# Antibody recognition of a Methanomicrobiales redox protein

The target was a Methanomicrobiales redox protein, a regulator of disulfide bond formation.

Target sequence: MRGADETIPDFSDLTCTNLMIRLKMLLKKAPDGTPVVCYVRRDQKDTVETPFSRSGYEVKVHKADTNRYRVSLTKCEEEPDL

Starting antibody Fv, with heavy (HC) and light (LC) chains each numbered sequentially: VH: QVQLVQSGAEVKKPGSSVKVSCKASGGSIRSLAISWVRQAPGQGLEWMGWILSILRVDNYAQKFQGRVIITADESSNTAYMELNSLKSEDTAVYYCAKIRTTQIIFGVVSDWLGMDIWGQGTMVTVSS VL: DIVLTQTPLSLPVSLGDQASISCRSSQSLLGSKGNTYLHWYLQKPGQSPKLLIYKVSNRFSGVPDRFSGSGSGTDFTLKISRVEAEDLGVYFCSQNFGGTRYTFGAGTKLELK

Folding the sequences together gives this model.
């Protein structure tokens, strides 16, 4: 049963440029507030995390295996109050 | 047709924890977005969080962040909600509910809509 | 969090009356792609909530056409054209801007005079 591998795209073999293109294409399709999920390499995670965090996304990063991280991007609706 | 059946009522002491189960039938829990909502006696509905196992994502209401853990076990087709450090104001009926989604494969979940299928509820009473 | 304010909190009716329940949001629920994620539920006594209306005006499967939803931006209304006995209970509005976070209104109890 390998449904998770088929459902979550693995971008760990892409260049940083191609990764950003693919993510932007997925994000364009996703409604606001809908998580978009993919696998990336260790050296790609900061390339994703920093710019999307600045652009109003909640970014979650989890180590998946030795060389891959699972990244989740969700457009935030509002800042929480203190 | 998906159905959600929850574990039975529990009586707990303050400071303890409760873990409520929500077993799915008619569909795989892996592909269902399962939400937890509670209702204190005579009060309204309060969303606690959701999990979607196929994408390995979850989200929690800020009020419950750090106190609630929502999980799913694909082998038993069951979701769980564990609430820690119980207080008397946590006395409530706890519901699991399926969020209706128009799912899209490859890392994208499309529209998240209303909660279309609800479990029967689990009464949790916190008293000394 | 987005706060939903329902009015009235209690709505006494006679069977056959028209009923109207208001839900006001603390901010616009109009998404950047034109969607509005505002839903209505009915909870009958002793039962779990049931979905009635999703995305403002779409009746869920099996919901009679005497139920209608309307509104935009911050102001939303649920109407029941002719109240029947099975319509009694507590009505909740709810929002989830794109599936991230859900909130509920406090509820409106529809009850016999």
């Amino acid at each position: 049963m390998r449904g998770a591998d088929e459902t979550i795209p693995d971008f760990s073999d892409l260049t940083c440029t191609n990764l950003m293109i693919r993510l932007k294409m997925l994000l364009k399709k996703a409604p606001d507030g809908t998580p978009v999920v993919c696998y990336v390499r260790r050296d790609q995670k900061d390339t994703v995390e920093t710019p999307f965090s600045r652009s109003g996304y909640e970014v979650k990063v989890h180590k998946a295996d030795t060389n891959r991280y699972r990244v989740s991007l969700t457009k935030c609706e509002e800042e929480p109050d203190l | 047709q998906v159905q959600l059946v929850q574990s039975g009522a529990e009586v707990k002491k303050p400071g303890s924890s409760v873990k409520v189960s929500c077993k799915a039938s008619g569909g795989s829990i892996r592909s269902l977005a399962i939400s937890w909502v509670r209702q204190a006696p005579g009060q309204g509905l309060e969303w606690m969080g959701w999990i979607l196992s196929i994408l390995r994502v979850d989200n929690y209401a800020q009020k419950f962040q750090g106190r609630v853990i929502i999980t799913a076990d694909e082998s038993s087709n069951t979701a769980y909600m564990e609430l820690n450090s119980l207080k008397s104001e946590d006395t409530a009926v706890y519901y699991c509910a399926k969020i209706r989604t128009t799912q899209i494969i490859f890392g994208v979940v499309s529209d998240w809509l209303g909660m279309d299928i609800w479990g029967q509820g689990t009464m949790v009473t916190v008293s000394s | 969090d987005i706060v939903l304010t329902q009015t009235p909190l209690s709505l006494p009716v006679s069977l056959g009356d028209q009923a109207s329940i208001s839900c006001r949001s603390s901010q616009s629920l109009l998404g950047s792609k034109g969607n509005t994620y505002l839903h209505w539920y009915l909870q009958k006594p002793g039962q779990s909530p049931k979905l009635l209306i999703y995305k403002v005006s779409n009746r869920f499967s099996g919901v009679p056409d005497r139920f209608s939803g309307s509104g935009s931006g911050t102001d939303f209304t649920l109407k029941i054209s002719r109240v029947e006995a099975e319509d009694l209970g507590v009505y909740f509005c709810s929002q989830n801007f794109g599936g991230t976070r859900y909130t509920f209104g406090a509820g409106t109890k529809l009850e016999l005079k």

Every structure and every effect on binding described here came from computation, not from experiment.

## CDR-L3, CDR-H3 and CDR-L1

Carrying LC G99→A, the binder was about unchanged in predicted binding. The swap added a methyl group to CDR-L3, but neither design could be placed reliably on the target. The starting design remained the current lead.

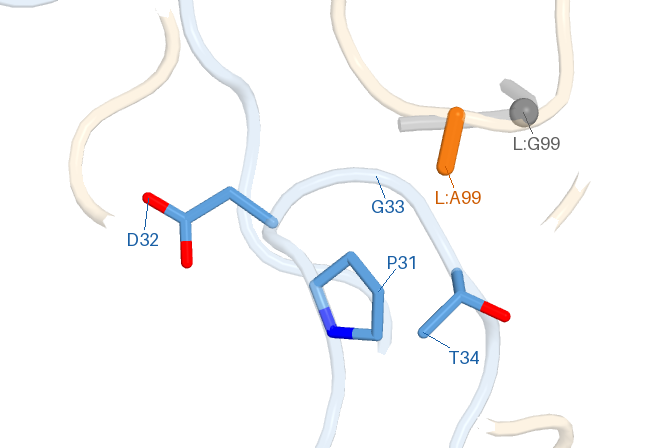
LC G99→A near target P31, D32, G33 and T34, with the old side chain gray, the new one orange and target residues blue. Only one of the repeated predictions is pictured each time, with dashes for its possible hydrogen bonds; a bond that most other predictions lack is treated as absent in the text.

The variant with HC G107→L and LC Q27→N was expected to bind more weakly than the current lead. CDR-H3 traded a flexible glycine for bulk and a CDR-L1 amide was shortened, but no dependable contacts explained the loss.

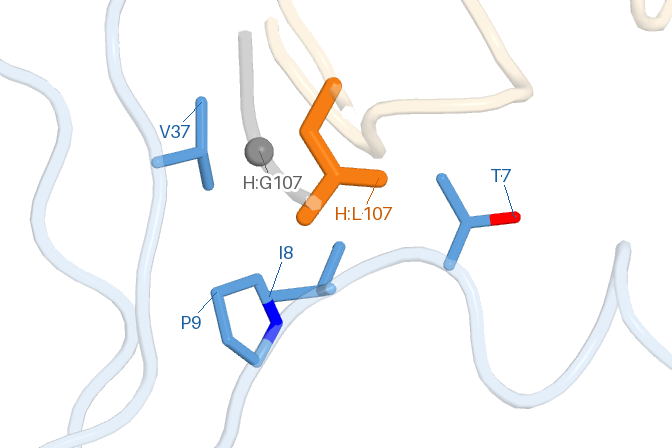
HC G107→L with target T7, I8, P9 and V37.

When HC F106→L, HC D111→N, HC W112→F and LC G99→F were introduced, the modelled complex was weaker. The swaps shrank aromatic residues and removed a charge in CDR-H3 while adding a ring to CDR-L3. The binding geometry stayed uncertain.

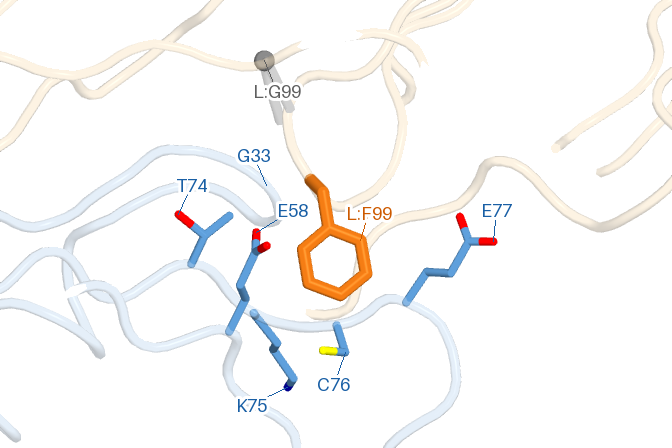
LC G99→F near target G33, C76 and E77, with the old binder laid onto the new pose.

## CDR-H2 and its companion loops

With HC L55→W and LC F97→L present, the binder's predicted hold loosened. A hydrophobic side chain grew in CDR-H2 and another shrank in CDR-L3; neither could be blamed separately.

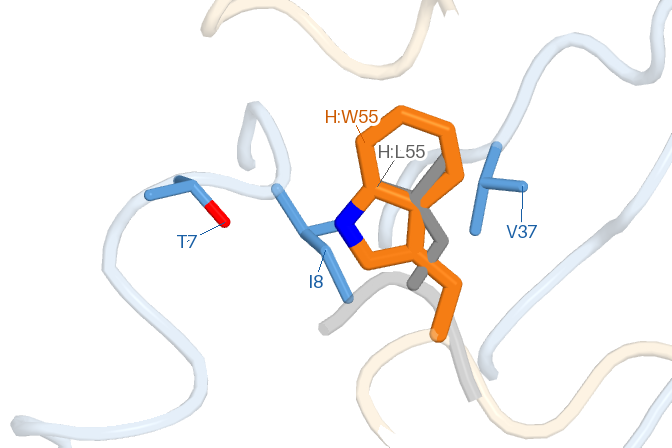
HC L55→W with target T7, I8 and V37.

Carrying HC R56→Q, the binder roughly matched the current lead in computed binding. Replacing this CDR-H2 charge with a neutral amide left the placement unresolved, and the starting design was retained.

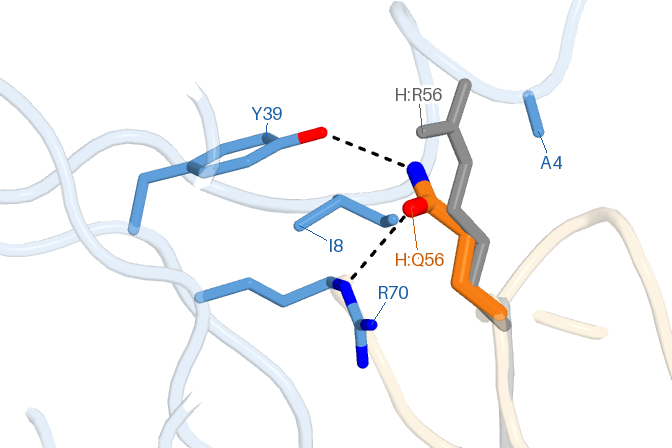
HC R56→Q with target A4, I8, Y39 and R70.

The variant combining HC R30→N, HC N59→Y, HC S110→L and LC T100→K was expected to bind about as tightly as the current lead. These swaps, spread over the HC loops and CDR-L3, produced no settled interface and were dropped.

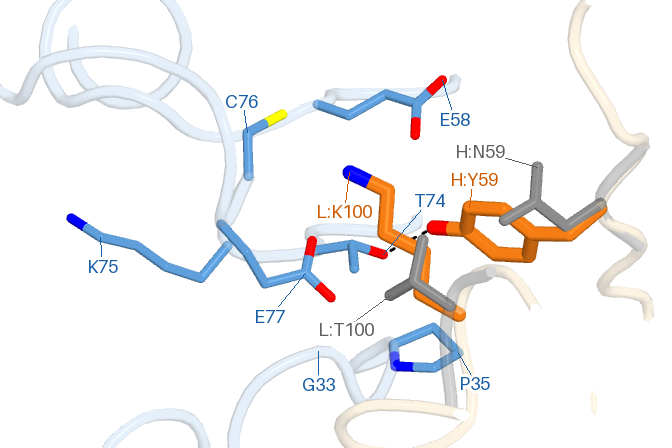
LC T100→K and HC N59→Y with target G33, P35, E58 and E77.

When HC R56→Y was introduced, the predicted complex was tighter, and the variant became the current lead. A credible binding geometry emerged, with the tyrosine lying against target I8 and R70. Because glutamine had made little difference, the gain probably came from the ring's packing surface rather than from charge removal alone.

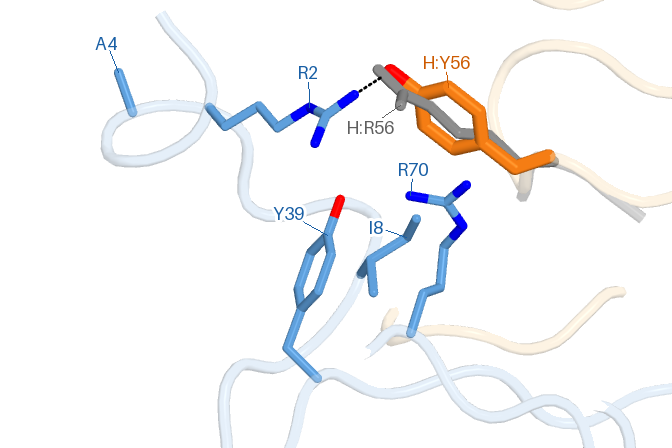
HC R56→Y with target I8, Y39 and R70.

## CDR-L1 and the adjoining loops

With HC T101→R and LC G31→R added, the modelled hold tightened, and both were carried forward. Neither original residue had touched the target consistently, nor did the new HC R101. LC R31, however, packed against target D32 and formed a salt bridge with target E77, suggesting that positive charge suited this acidic patch, although the swap was not tested alone.

Elsewhere, HC D58 gained bonds to target K60 and HC W112 to target T34, while some contacts with target T7 and G33 lapsed.

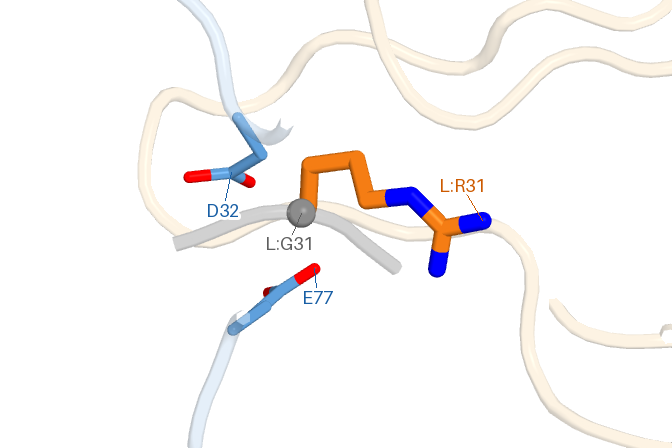
LC G31→R with target D32 and E77.

Carrying HC Y56→D, HC I104→Y, LC Y37→K and LC G98→D, the binder was severely impaired in predicted binding and could no longer be placed reliably. In the current lead, HC Y56 had rested on target I8 and R70, HC I104 had met target T7, LC Y37 had grazed target P31, and LC G98 had shared a backbone hydrogen bond with target D32. Losing the HC Y56 ring and putting an acid near target D32 were both plausible causes.

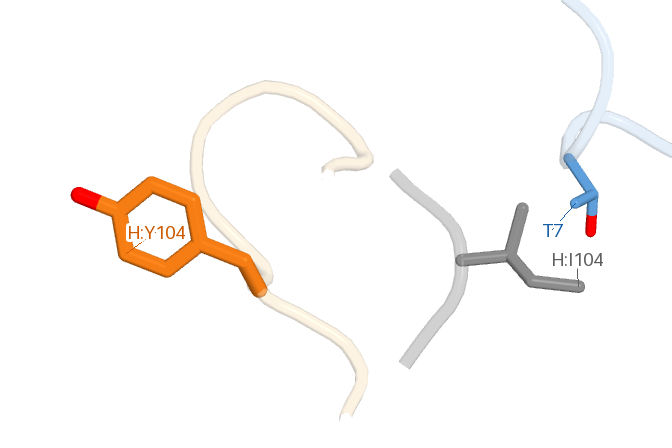
HC I104→Y near target T7, with the variant laid onto the earlier design's pose.

The variant with HC F106→P, LC S32→R, LC F60→L and LC G99→A was expected to bind far more tightly, and became the current lead. LC S32 had hydrogen-bonded only to target D32. The longer arginine formed a salt bridge with that residue, hydrogen-bonded to the backbone of target K28 and A30, and lay against target E79, while its own backbone bonded to target E78.

HC P106 gave up the phenylalanine's packing on target P9, LC position 60 still lacked a stable contact, and LC A99 kept the glycine's backbone bond to target G33. The binder also shifted, bringing HC I104, I105 and V108 onto target P31, K29 and P9, respectively, and losing bonds to target K60 and V37. The arginine offered the most visible explanation, but the gain belonged to the swaps as a set.

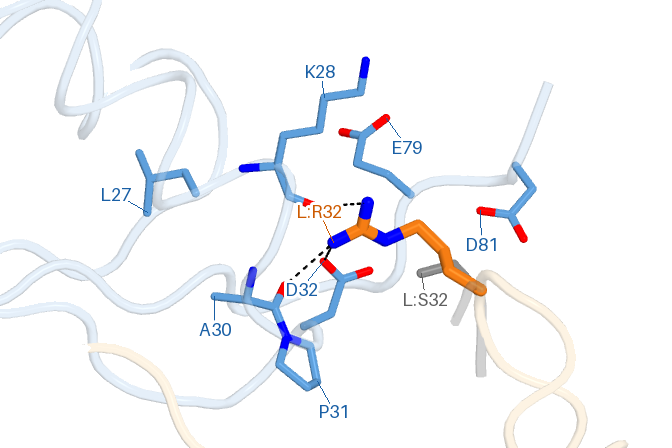
LC S32→R with target K28, A30, D32 and E79.

## Around CDR-L3 and CDR-H3

When LC F97→Y and LC A99→G were introduced, the computed complex was weaker. LC F97 had nestled against target D32, G33, C76, E77 and E78, whereas the tyrosine met target P80 instead, perhaps because its hydroxyl fitted the original site poorly. The glycine lost the backbone bond to target G33, and LC R32 lost its salt bridge with target D32, although LC R31 picked one up.

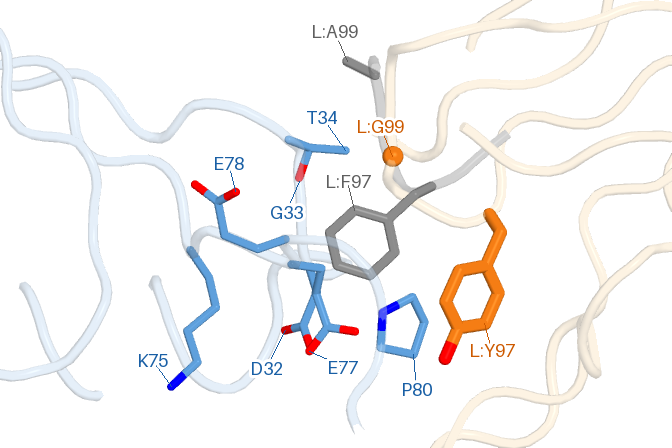
LC F97→Y and LC A99→G with target D32, G33, E78 and P80.

With HC I54→P, HC Y56→R, HC R101→I and LC F97→Y present, the predicted hold loosened greatly. HC I101 could not keep the salt bridge to target E6 that the arginine had acquired in the current lead, and LC Y97 retained only target D32 and G33.

HC P54 exchanged packing on target E6 for a backbone bond to target T7. HC R56 still met target I8 and R70, adding hydrogen bonds to target Y39 and R70. These bonds evidently did not compensate as the binder moved and CDR-H3 lost packing on target P9, A30 and P31.

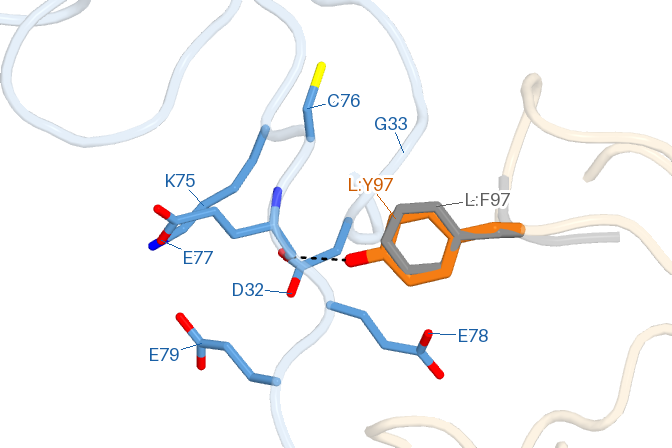
LC F97→Y with target D32, G33, C76, E77 and E78.

Carrying HC Q103→H and HC G107→K, the binder was essentially unchanged in modelled binding, so the current lead stood. HC position 103 went from brushing target R2 to brushing target E6. The lysine preserved the glycine's bond to target T7, and may have been tolerated because that bond joined backbone to backbone.

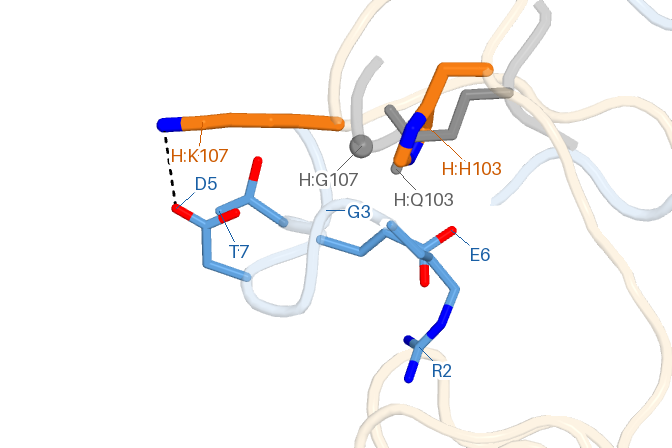
HC G107→K and HC Q103→H with target R2, E6 and T7.

The variant with HC I54→T, HC G107→R, HC D111→N and LC L30→V was expected to bind far more weakly. The threonine replaced packing on target E6 with a hydrogen bond to its backbone. HC R107 kept the bond to target T7, HC N111 still skimmed target P31, and LC V30 lost a glancing contact with target E78.

These modest local changes hardly explained so large a loss. It may have reflected bonds broken elsewhere, from LC R31, G98 and R101 to target E78, D32 and C76, respectively.

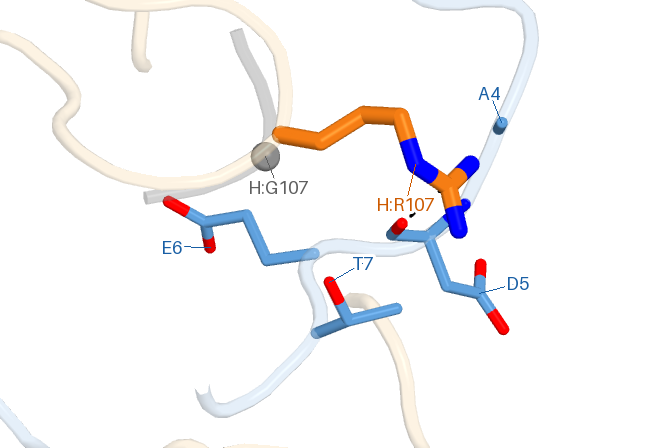
HC G107→R with target A4, D5, E6 and T7.

When HC I105→V, HC S110→T, LC R32→K and LC F97→Y were introduced, the predicted complex was much weaker. HC V105 still packed against target K29 and HC position 110 stayed marginal, but the binder shifted, and neither LC K32 nor LC Y97 held a lasting contact. Lysine kept the charge without arginine's branched array of hydrogen-bond donors, which may have mattered, though its effect could not be separated from the others.

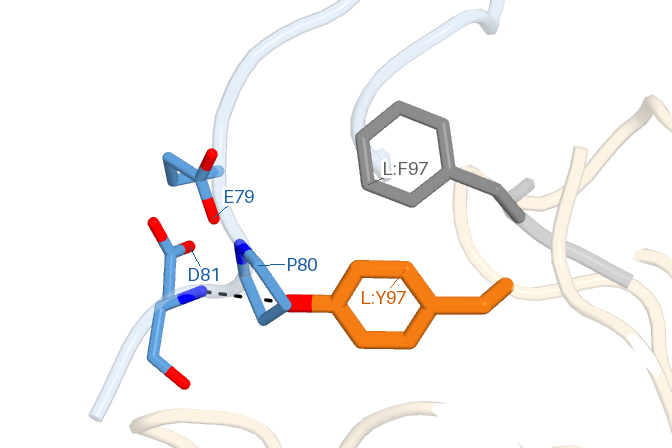
LC F97→Y near target E79, P80 and D81, with the old binder laid onto the new pose.

## The interface as a whole

The best design, predicted to bind far better than the start, carried HC R56→Y, T101→R and F106→P with LC G31→R, S32→R, F60→L and G99→A.

Final sequence: VH: QVQLVQSGAEVKKPGSSVKVSCKASGGSIRSLAISWVRQAPGQGLEWMGWILSILYVDNYAQKFQGRVIITADESSNTAYMELNSLKSEDTAVYYCAKIRRTQIIPGVVSDWLGMDIWGQGTMVTVSS VL: DIVLTQTPLSLPVSLGDQASISCRSSQSLLRRKGNTYLHWYLQKPGQSPKLLIYKVSNRLSGVPDRFSGSGSGTDFTLKISRVEAEDLGVYFCSQNFGATRYTFGAGTKLELK

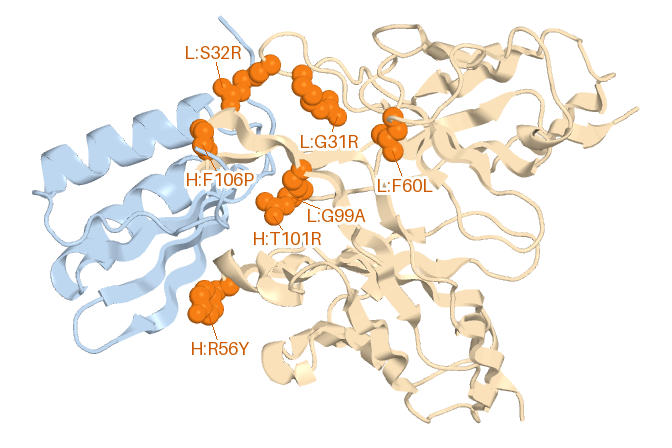
The final complex, with the target pale blue, the binder pale orange and side chains that differ from the start as orange spheres.

The predictions favored tyrosine at HC 56 against target I8 and R70, the only gain traced to a single swap. They also favored designs with arginines facing target acids: LC R31 at E78, LC R32 at D32 and HC R101 at E6. Hydrophobic HC I104, I105, V108, V109 and W112 covered the target around P9, K29, P31 and P35, and HC I54 rested on target E6. LC F97 spanned the target loops bearing D32 and E77, while HC G107, LC G98 and LC A99 supplied backbone bonds.

The predictions disfavored variants with tyrosine at LC 97, lysine at LC 32, aspartate at HC 56 or LC 98, or a replacement for HC I54, though each warning came from swaps made in combination.